The target is a hemerythrin-like metal-binding domain-containing protein from Desulfobacter.

Target sequence: MTNIIEWDKKYSVDVPELDECQKQLMDMFNTLIEMKTSKADAKDVANLITEINEFSKIFFSKEEKLLGSKGYPDLDIHSKAHRRFIKKALGLRREIAEDVDNLAIEDIVELQNWLITHFESTDIMFIPFLRLHRYVDECENKK

Starting minibinder: MSEEKRKRVEEGIEILEEFIEMFEILAERHAENGDKEGEERAENIKDADADEFLEAIKEEAEQ

A model of the two together, with the target as the first chain:
């Protein structure tokens, strides 16, 4: 059974830049799973995990800045979840050490599942908040 | 009220209804998990933001 997950509109947060970040991060996880399954070189797998970690920081920073600029009240809890993800990703890199067989595919899939659940259950909560603030901003700009 | 303004007001009401519904669901999830603090936080967000945005919609209708 493949653990490849394709981006779908149901994950959309109605912010194109963030949707593109979701797509890219999901694609990186799909590539990581394919590399682990094909027993790619440990250096290449570790490098991809580093890229995932670095991209995740950029993605989460964009999201957190947007929410913070509008005063999203659950931002602290949201940011803590993001930091927990980053720590887990670093842990996967550490597990490899010198042998890709040290990293269990189940640990990769677990982190992928966390990400998908985060999109579906946590990120969707800020969509109505952002839409409402956008509406108010448009009203004020019509002075 | 003009047709354009009426559509804007209707749009605002729909957005507000979606916001309220989502935060009611959030509060229910916290309550089911025994997270009293999270439940109160979601209810406070819902009430404060809903009041603010309702006033914005009313201003749109009156202008």
């Amino acid at each position: 059974m493949t653990n490849i997950i394709e981006w779908d509109k149901k994950y959309s947060v109605d912010v194109p830049e963030l949707d593109e970040c979701q797509k890219q991060l999901m694609d990186m996880f799909n590539t990581l799973i394919e590399m682990k399954t094909s027993k790619a070189d440990a250096k290449d797998v570790a490098n991809l995990i580093t890229e995932i970690n670095e991209f995740s920081k950029i993605f989460f920073s964009k999201e957190e800045k947007l929410l913070g600029s509008k005063g999203y009240p659950d931002l602290d809890i949201h940011s803590k979840a993001h930091r927990r993800f980053i720590k887990k990703a670093l842990g996967l890199r550490r597990e490899i050490a010198e042998d890709v067989d040290n990293l269990a595919i189940e640990d990769i899939v677990e982190l992928q599942n966390w990400l998908i659940t985060h999109f579906e259950s946590t990120d969707i909560m800020f969509i109505p908040f952002l839409r409402l603030h956008r509406y108010v901003d448009e009203c004020e700009n019509k002075k | 009220m003009s047709e354009e303004k009426r559509k804007r007001v209707e749009e605002g009401i729909e957005i507000l209804e979606e916001f309220i519904e989502m935060f009611e669901i959030l509060a229910e999830r916290h309550a089911e998990n025994g997270d009293k603090e999270g439940e109160e936080r979601a209810e406070n967000i819902k009430d404060a933001d809903a009041d603010e945005f309702l006033e914005a919609i009313k201003e749109e209708a009156e202008q």

All structures and binding effects here were predicted by computation, and none is an experimental finding.

## Variant 1: Ile15→Phe

Ile15, in the binder's first helix, lay against the target's Arg131, Leu132 and Tyr135. With phenylalanine there, the design came out ahead in the prediction and became the best so far. The ring kept the same partners, while binder Ala56 reached target Val136, so the gain may have reflected a small change in seating.

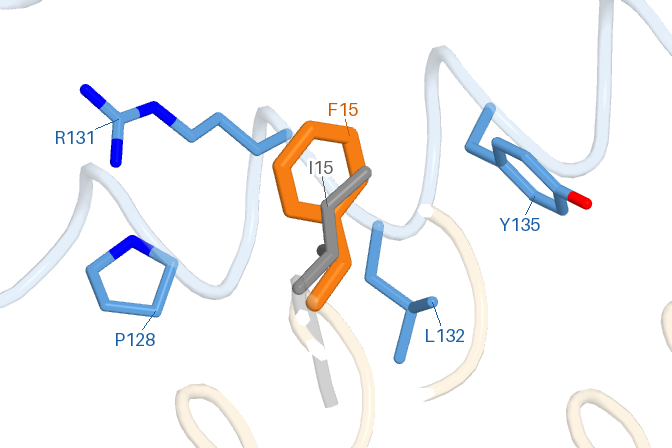
Ile15→Phe beside Arg131, Leu132 and Tyr135, with the old side chain gray, the new one orange and target residues blue. Throughout, dashed lines are the polar contacts of just the one model drawn; only those that persist from model to model count as bonds in the text.

## Variant 2: Phe23→Ile, Ile45→Val and Ala48→Arg

Phe23 touched the target's Pro73 and Phe129. In the second helix, Ile45 also met Pro73, while Ala48 had no consistent partner. This variant ranked higher, and all three substitutions were carried forward.

Both smaller side chains still reached target Pro73, and Arg48 found no lasting contact. Binder Leu26 gained the target's Tyr72 and Asp74, and binder His30 also met Asp74, although binder Arg41 lost its salt bridge to it. The helices may have settled better against this loop, but no single substitution could be credited.

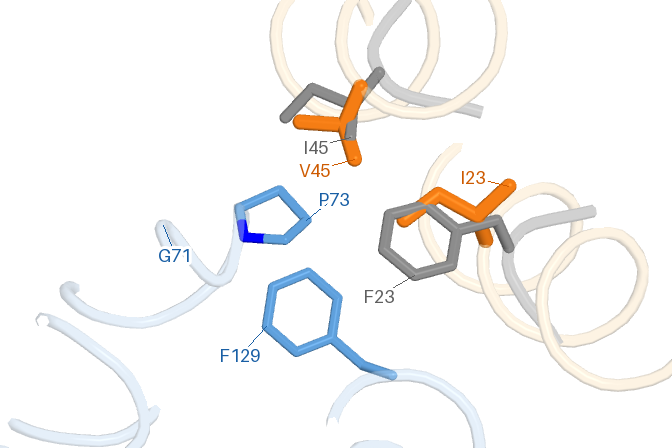
Phe23→Ile and Ile45→Val near target Gly71, Pro73 and Phe129.

## Variant 3: Phe19→Leu

Phe19 rested on the target's Phe129 and Leu132. The leucine variant fell far behind the best design so far in the prediction, and no reliable bound arrangement emerged. Leucine is also hydrophobic, so the patch probably needed the size or flat face of the ring.

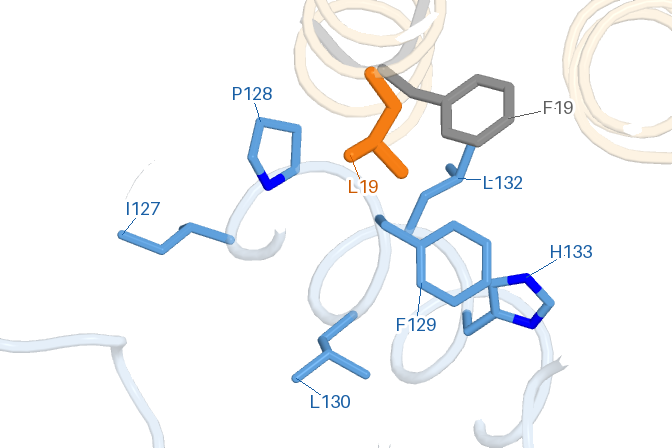
Phe19→Leu overlaid on the earlier pose, near target Pro128, Phe129 and Leu132.

## Variant 4: Phe53→Trp

Phe53, in the second helix, contacted the target's Leu132, His133 and Val136. Tryptophan was predicted to bind more weakly. It kept Leu132 and Val136 but lost His133, suggesting that the larger ring fitted this surface less well.

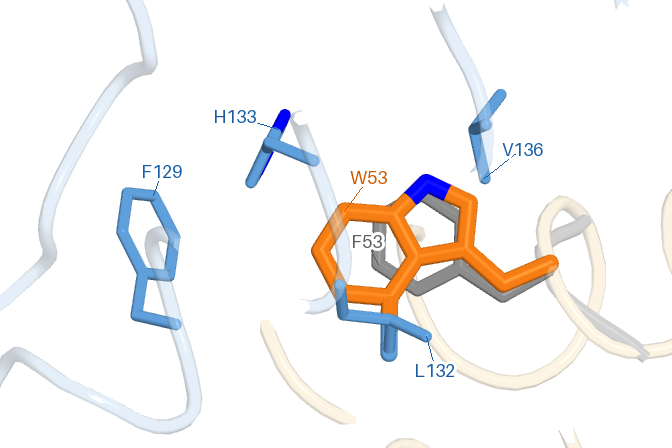
Phe53→Trp beside target Leu132, His133 and Val136.

## Variant 5: Leu26→Arg

Leu26 sat against the target's Tyr72, Asp74 and Met125. Arginine ranked much lower. It formed a salt bridge with Asp74 but left Tyr72 and Met125, and the charge pair apparently could not repay the lost hydrophobic contact.

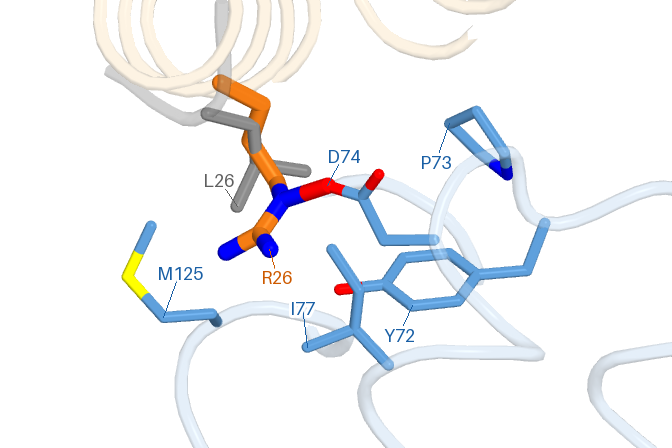
Leu26→Arg among target Tyr72, Asp74 and Met125.

## Variant 6: Arg41→Val

Arg41 reached from the second helix to hydrogen-bond with the backbone of target Pro73. Valine left the design far behind in the prediction. Short and unable to donate a side-chain hydrogen bond, it made no lasting target contact. Binder Glu18 also lost target Pro128, and binder His30 lost target Asp74, so the arginine may have steadied the wider interface.

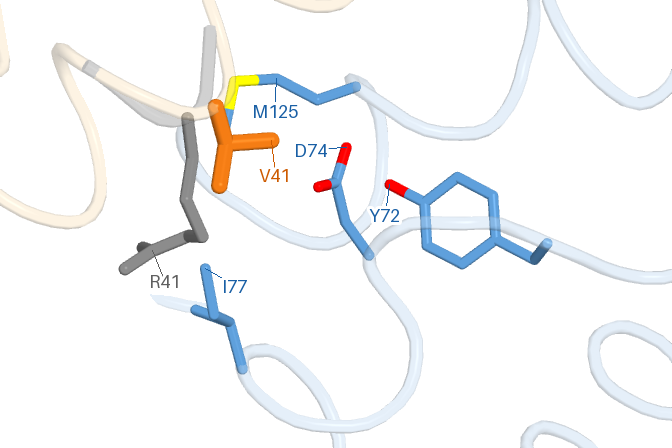
Arg41→Val near target Tyr72, Asp74 and Ile77, with the old binder overlaid on the new pose.

## Variant 7: Arg8→Gly

Arg8, early in the first helix, lay along and hydrogen-bonded to target Tyr135. It also formed a salt bridge with target Glu138, despite the like charge of nearby Lys142. The glycine variant was predicted to bind far more weakly.

Only a backbone hydrogen bond to Tyr135 survived at this position, and binder Phe53 lost target Val136. Removing the side chain probably cost an anchor, and glycine's flexibility may also have loosened the helix.

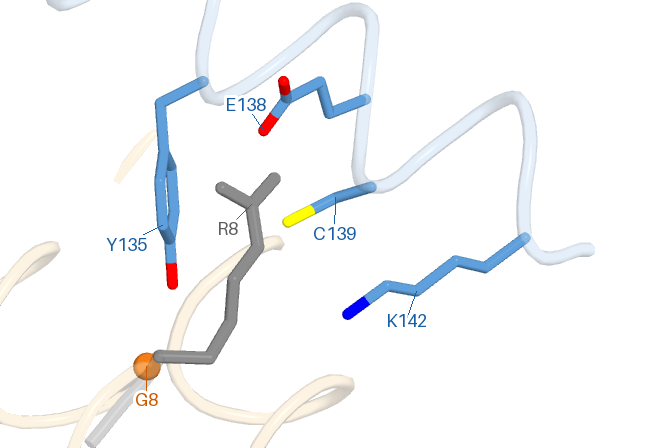
Arg8→Gly beside target Tyr135, Glu138 and Lys142.

## Variant 8: Leu16→Met, Ile23→Pro and Phe53→Trp

Leu16 grazed target Leu132, Ile23 met target Pro73, and Phe53 touched the target's Leu132, His133 and Val136. The combination ranked far lower and could not be placed on the target with confidence. Trp53 had already been unfavorable alone, and proline tends to disrupt a helix, but the share of each substitution remained unknown.

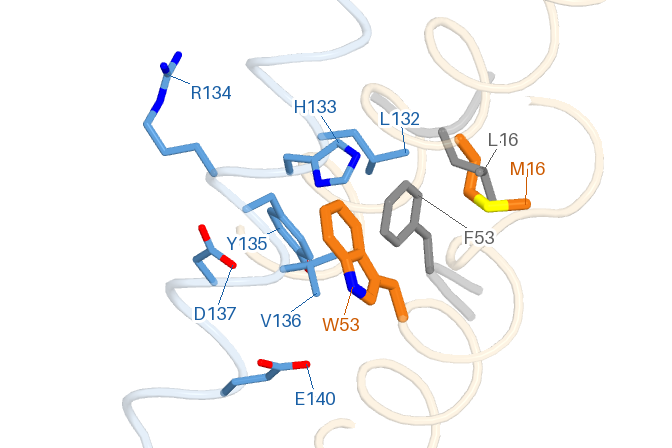
Phe53→Trp and Leu16→Met overlaid on the earlier pose, near target Leu132, His133 and Val136.

## Variant 9: Leu16→Thr, Phe19→Leu and Arg29→Leu

Leu16 and Arg29 only brushed the target's Leu132 and Met125, respectively, while Phe19 lay on its Phe129 and Leu132. In the prediction this variant came out far behind, with its binding position uncertain. Phe19→Leu alone had done the same, so little could be learned about the other two substitutions.

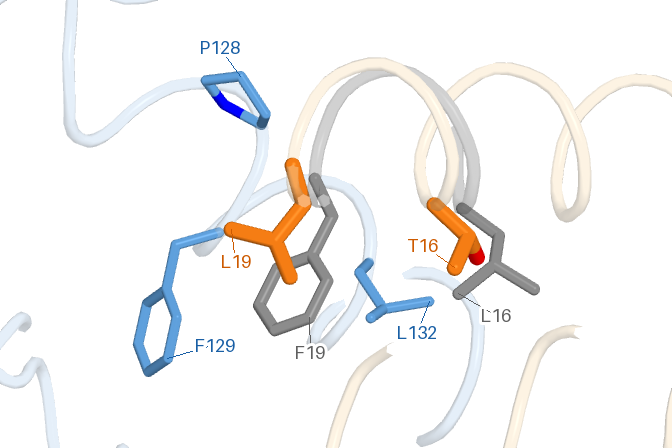
Phe19→Leu and Leu16→Thr near target Pro128, Phe129 and Leu132.

## Variant 10: Val45→Asn

Val45 leaned on the target's Pro73. Asparagine ranked lower than the best design so far. It still touched Pro73, but its polar amide was probably a poorer partner for the nonpolar proline ring.

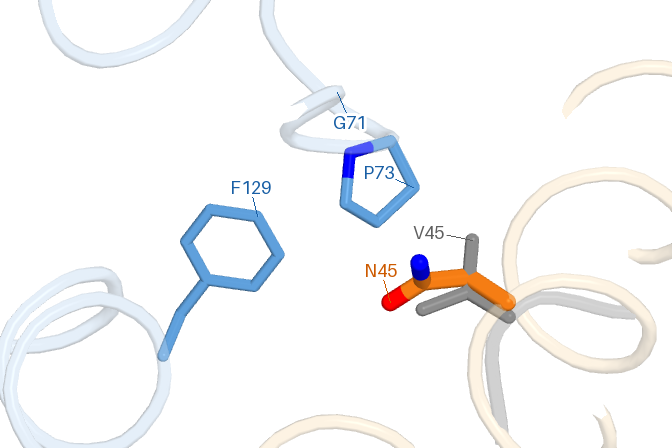
Val45→Asn near target Gly71, Pro73 and Phe129.

## Variant 11: Met22→Trp

Met22 contacted the target's Met125 and Pro128. Weaker binding was predicted with tryptophan, even though it added the target's Tyr72, Pro73 and Phe129 and a hydrogen bond to the Met125 backbone.

Binder Arg41 regained its salt bridge with target Asp74, but the binder's Glu18, Ile23 and Ile25 lost the target's Pro128, Pro73 and Met125, respectively. The bulky ring seemed to win its contacts by displacing its neighbors.

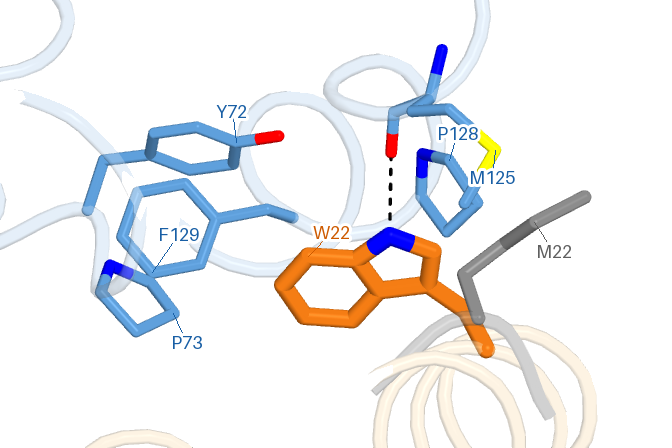
Met22→Trp among target Tyr72, Pro73, Met125, Pro128 and Phe129.

## Variant 12: Leu26→Ala

Leu26 spanned the target's Tyr72, Asp74 and Met125. Trimming it to alanine dropped the design much lower in the ranking. Ala26 only skimmed Asp74, which binder His30 no longer touched, although binder Val45 gained target Phe129. As with arginine, losing hydrophobic contact with Tyr72 and Met125 was the likely cost.

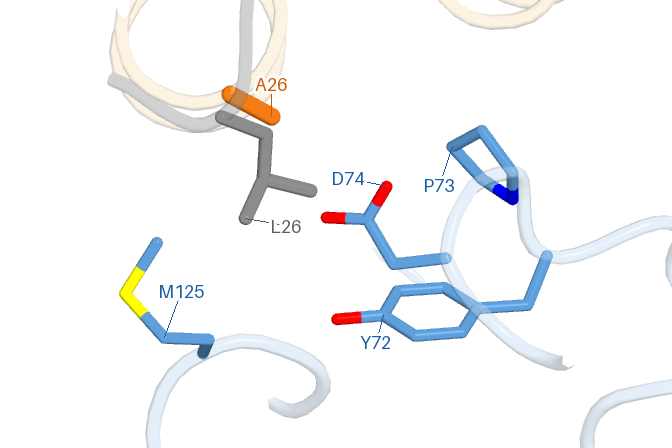
Leu26→Ala near target Tyr72, Asp74 and Met125.

## Variant 13: Phe19→Met

Phe19 covered the target's Phe129 and Leu132. Methionine came out far behind in the prediction, and no dependable complex was found. Neither a branched nor a flexible nonpolar chain had replaced the ring, strengthening the inference that aromatic shape mattered here.

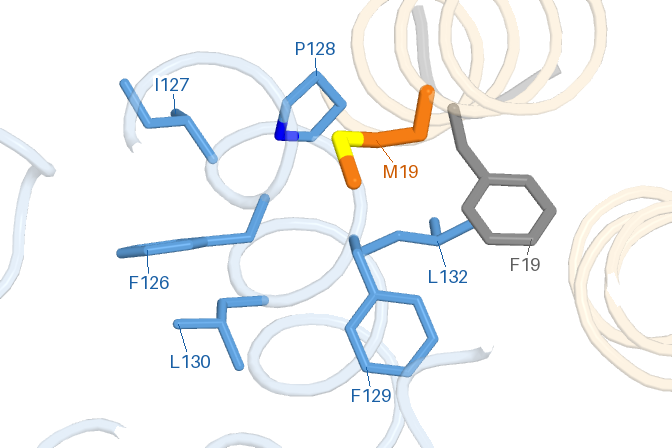
Phe19→Met overlaid on the earlier pose, near target Pro128, Phe129 and Leu132.

## Variant 14: Glu59→Asp

Glu59, near the end of the second helix, had no regular contact with the target. The aspartate variant was predicted to bind much more tightly and became the best design so far.

Asp59 did not engage the target either, but binder Phe19 gained target Pro128 and binder Asp49 gained target His133. The shorter side chain may have shifted the helices indirectly, though the contacts did not explain how.

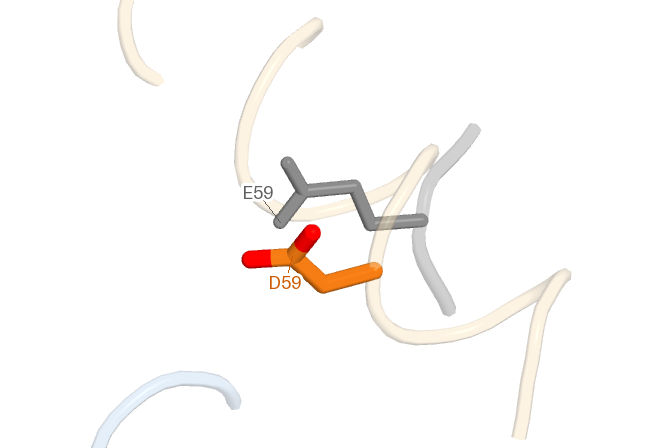
Glu59→Asp, with no target residue close enough to be drawn.

## Variant 15: Phe15→Ile

Phe15 now touched the target's Arg131 and Tyr135. Restoring the original isoleucine left the ranking about level, and Phe15 was retained. Ile15 added target Leu132, while binder Leu26 lost target Asp74. The ring's earlier advantage evidently depended on the rest of the design.

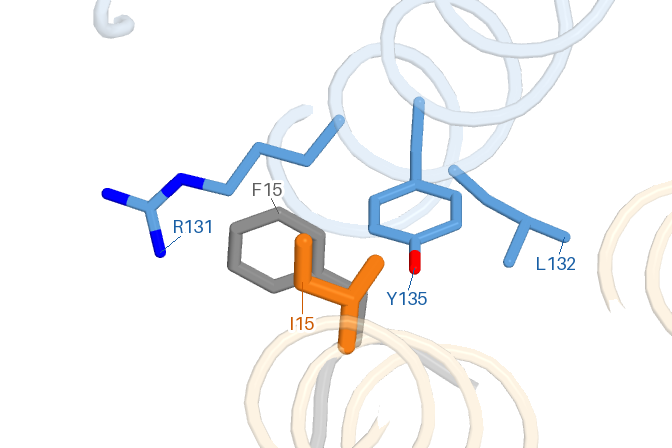
Phe15→Ile beside target Arg131, Leu132 and Tyr135.

## Variant 16: Leu26→Arg

In the design carrying Asp59, Leu26 still met the target's Tyr72, Asp74 and Met125. Arginine again ranked far lower. It made only the salt bridge with Asp74, and the binder's Leu16, Ile23 and Ile25 lost their target contacts as well. Leucine probably helped seat much of the first helix.

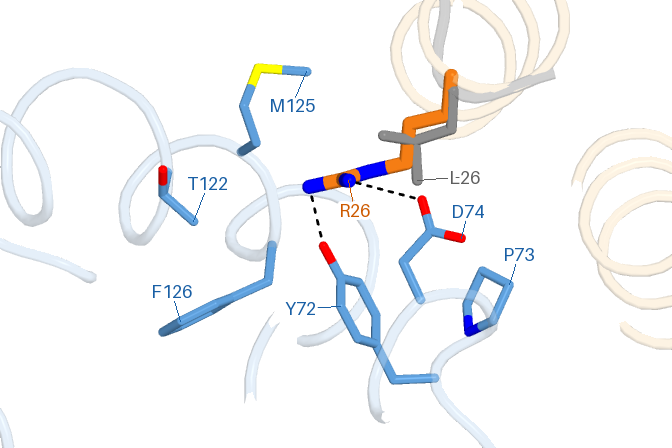
Leu26→Arg near target Tyr72, Asp74 and Met125.

## The final design

Variant 14 was the best overall, combining Ile15→Phe, Phe23→Ile, Ile45→Val, Ala48→Arg and Glu59→Asp. It ranked far higher than the starting design, with a confidently predicted interface.

Final sequence: MSEEKRKRVEEGIEFLEEFIEMIEILAERHAENGDKEGEERAENVKDRDADEFLEAIKDEAEQ

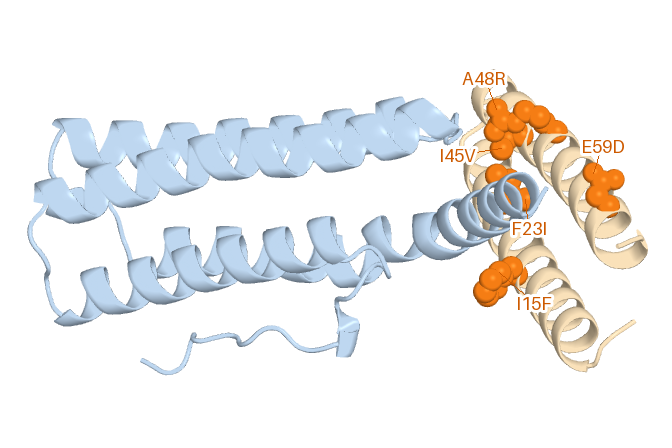
The final complex, with the target pale blue, the binder pale orange and side chains that differ from the start shown as orange spheres.

## What this target wants

The predictions favored a hydrophobic first-helix face, with phenylalanine at 19 against the target's Pro128, Phe129 and Leu132, methionine at 22 beside it, and leucine at 26 spanning target Tyr72 and Met125. Position 15 accepted phenylalanine or isoleucine. On the second helix, they favored nonpolar valine at 45 against target Pro73 and phenylalanine at 53 against target Leu132.

Long, charged side chains were preferred at the edges: Arg8 for the target's Tyr135 and Glu138, and Arg41 for its Pro73 backbone. Aspartate was favored at 59, for unclear reasons.

The predictions disfavored losing the ring at 19, shrinking or charging 26, removing either of those arginines, placing asparagine at 45, and putting tryptophan at 22 or 53. Extra contacts or a new salt bridge did not help when existing close contacts were lost.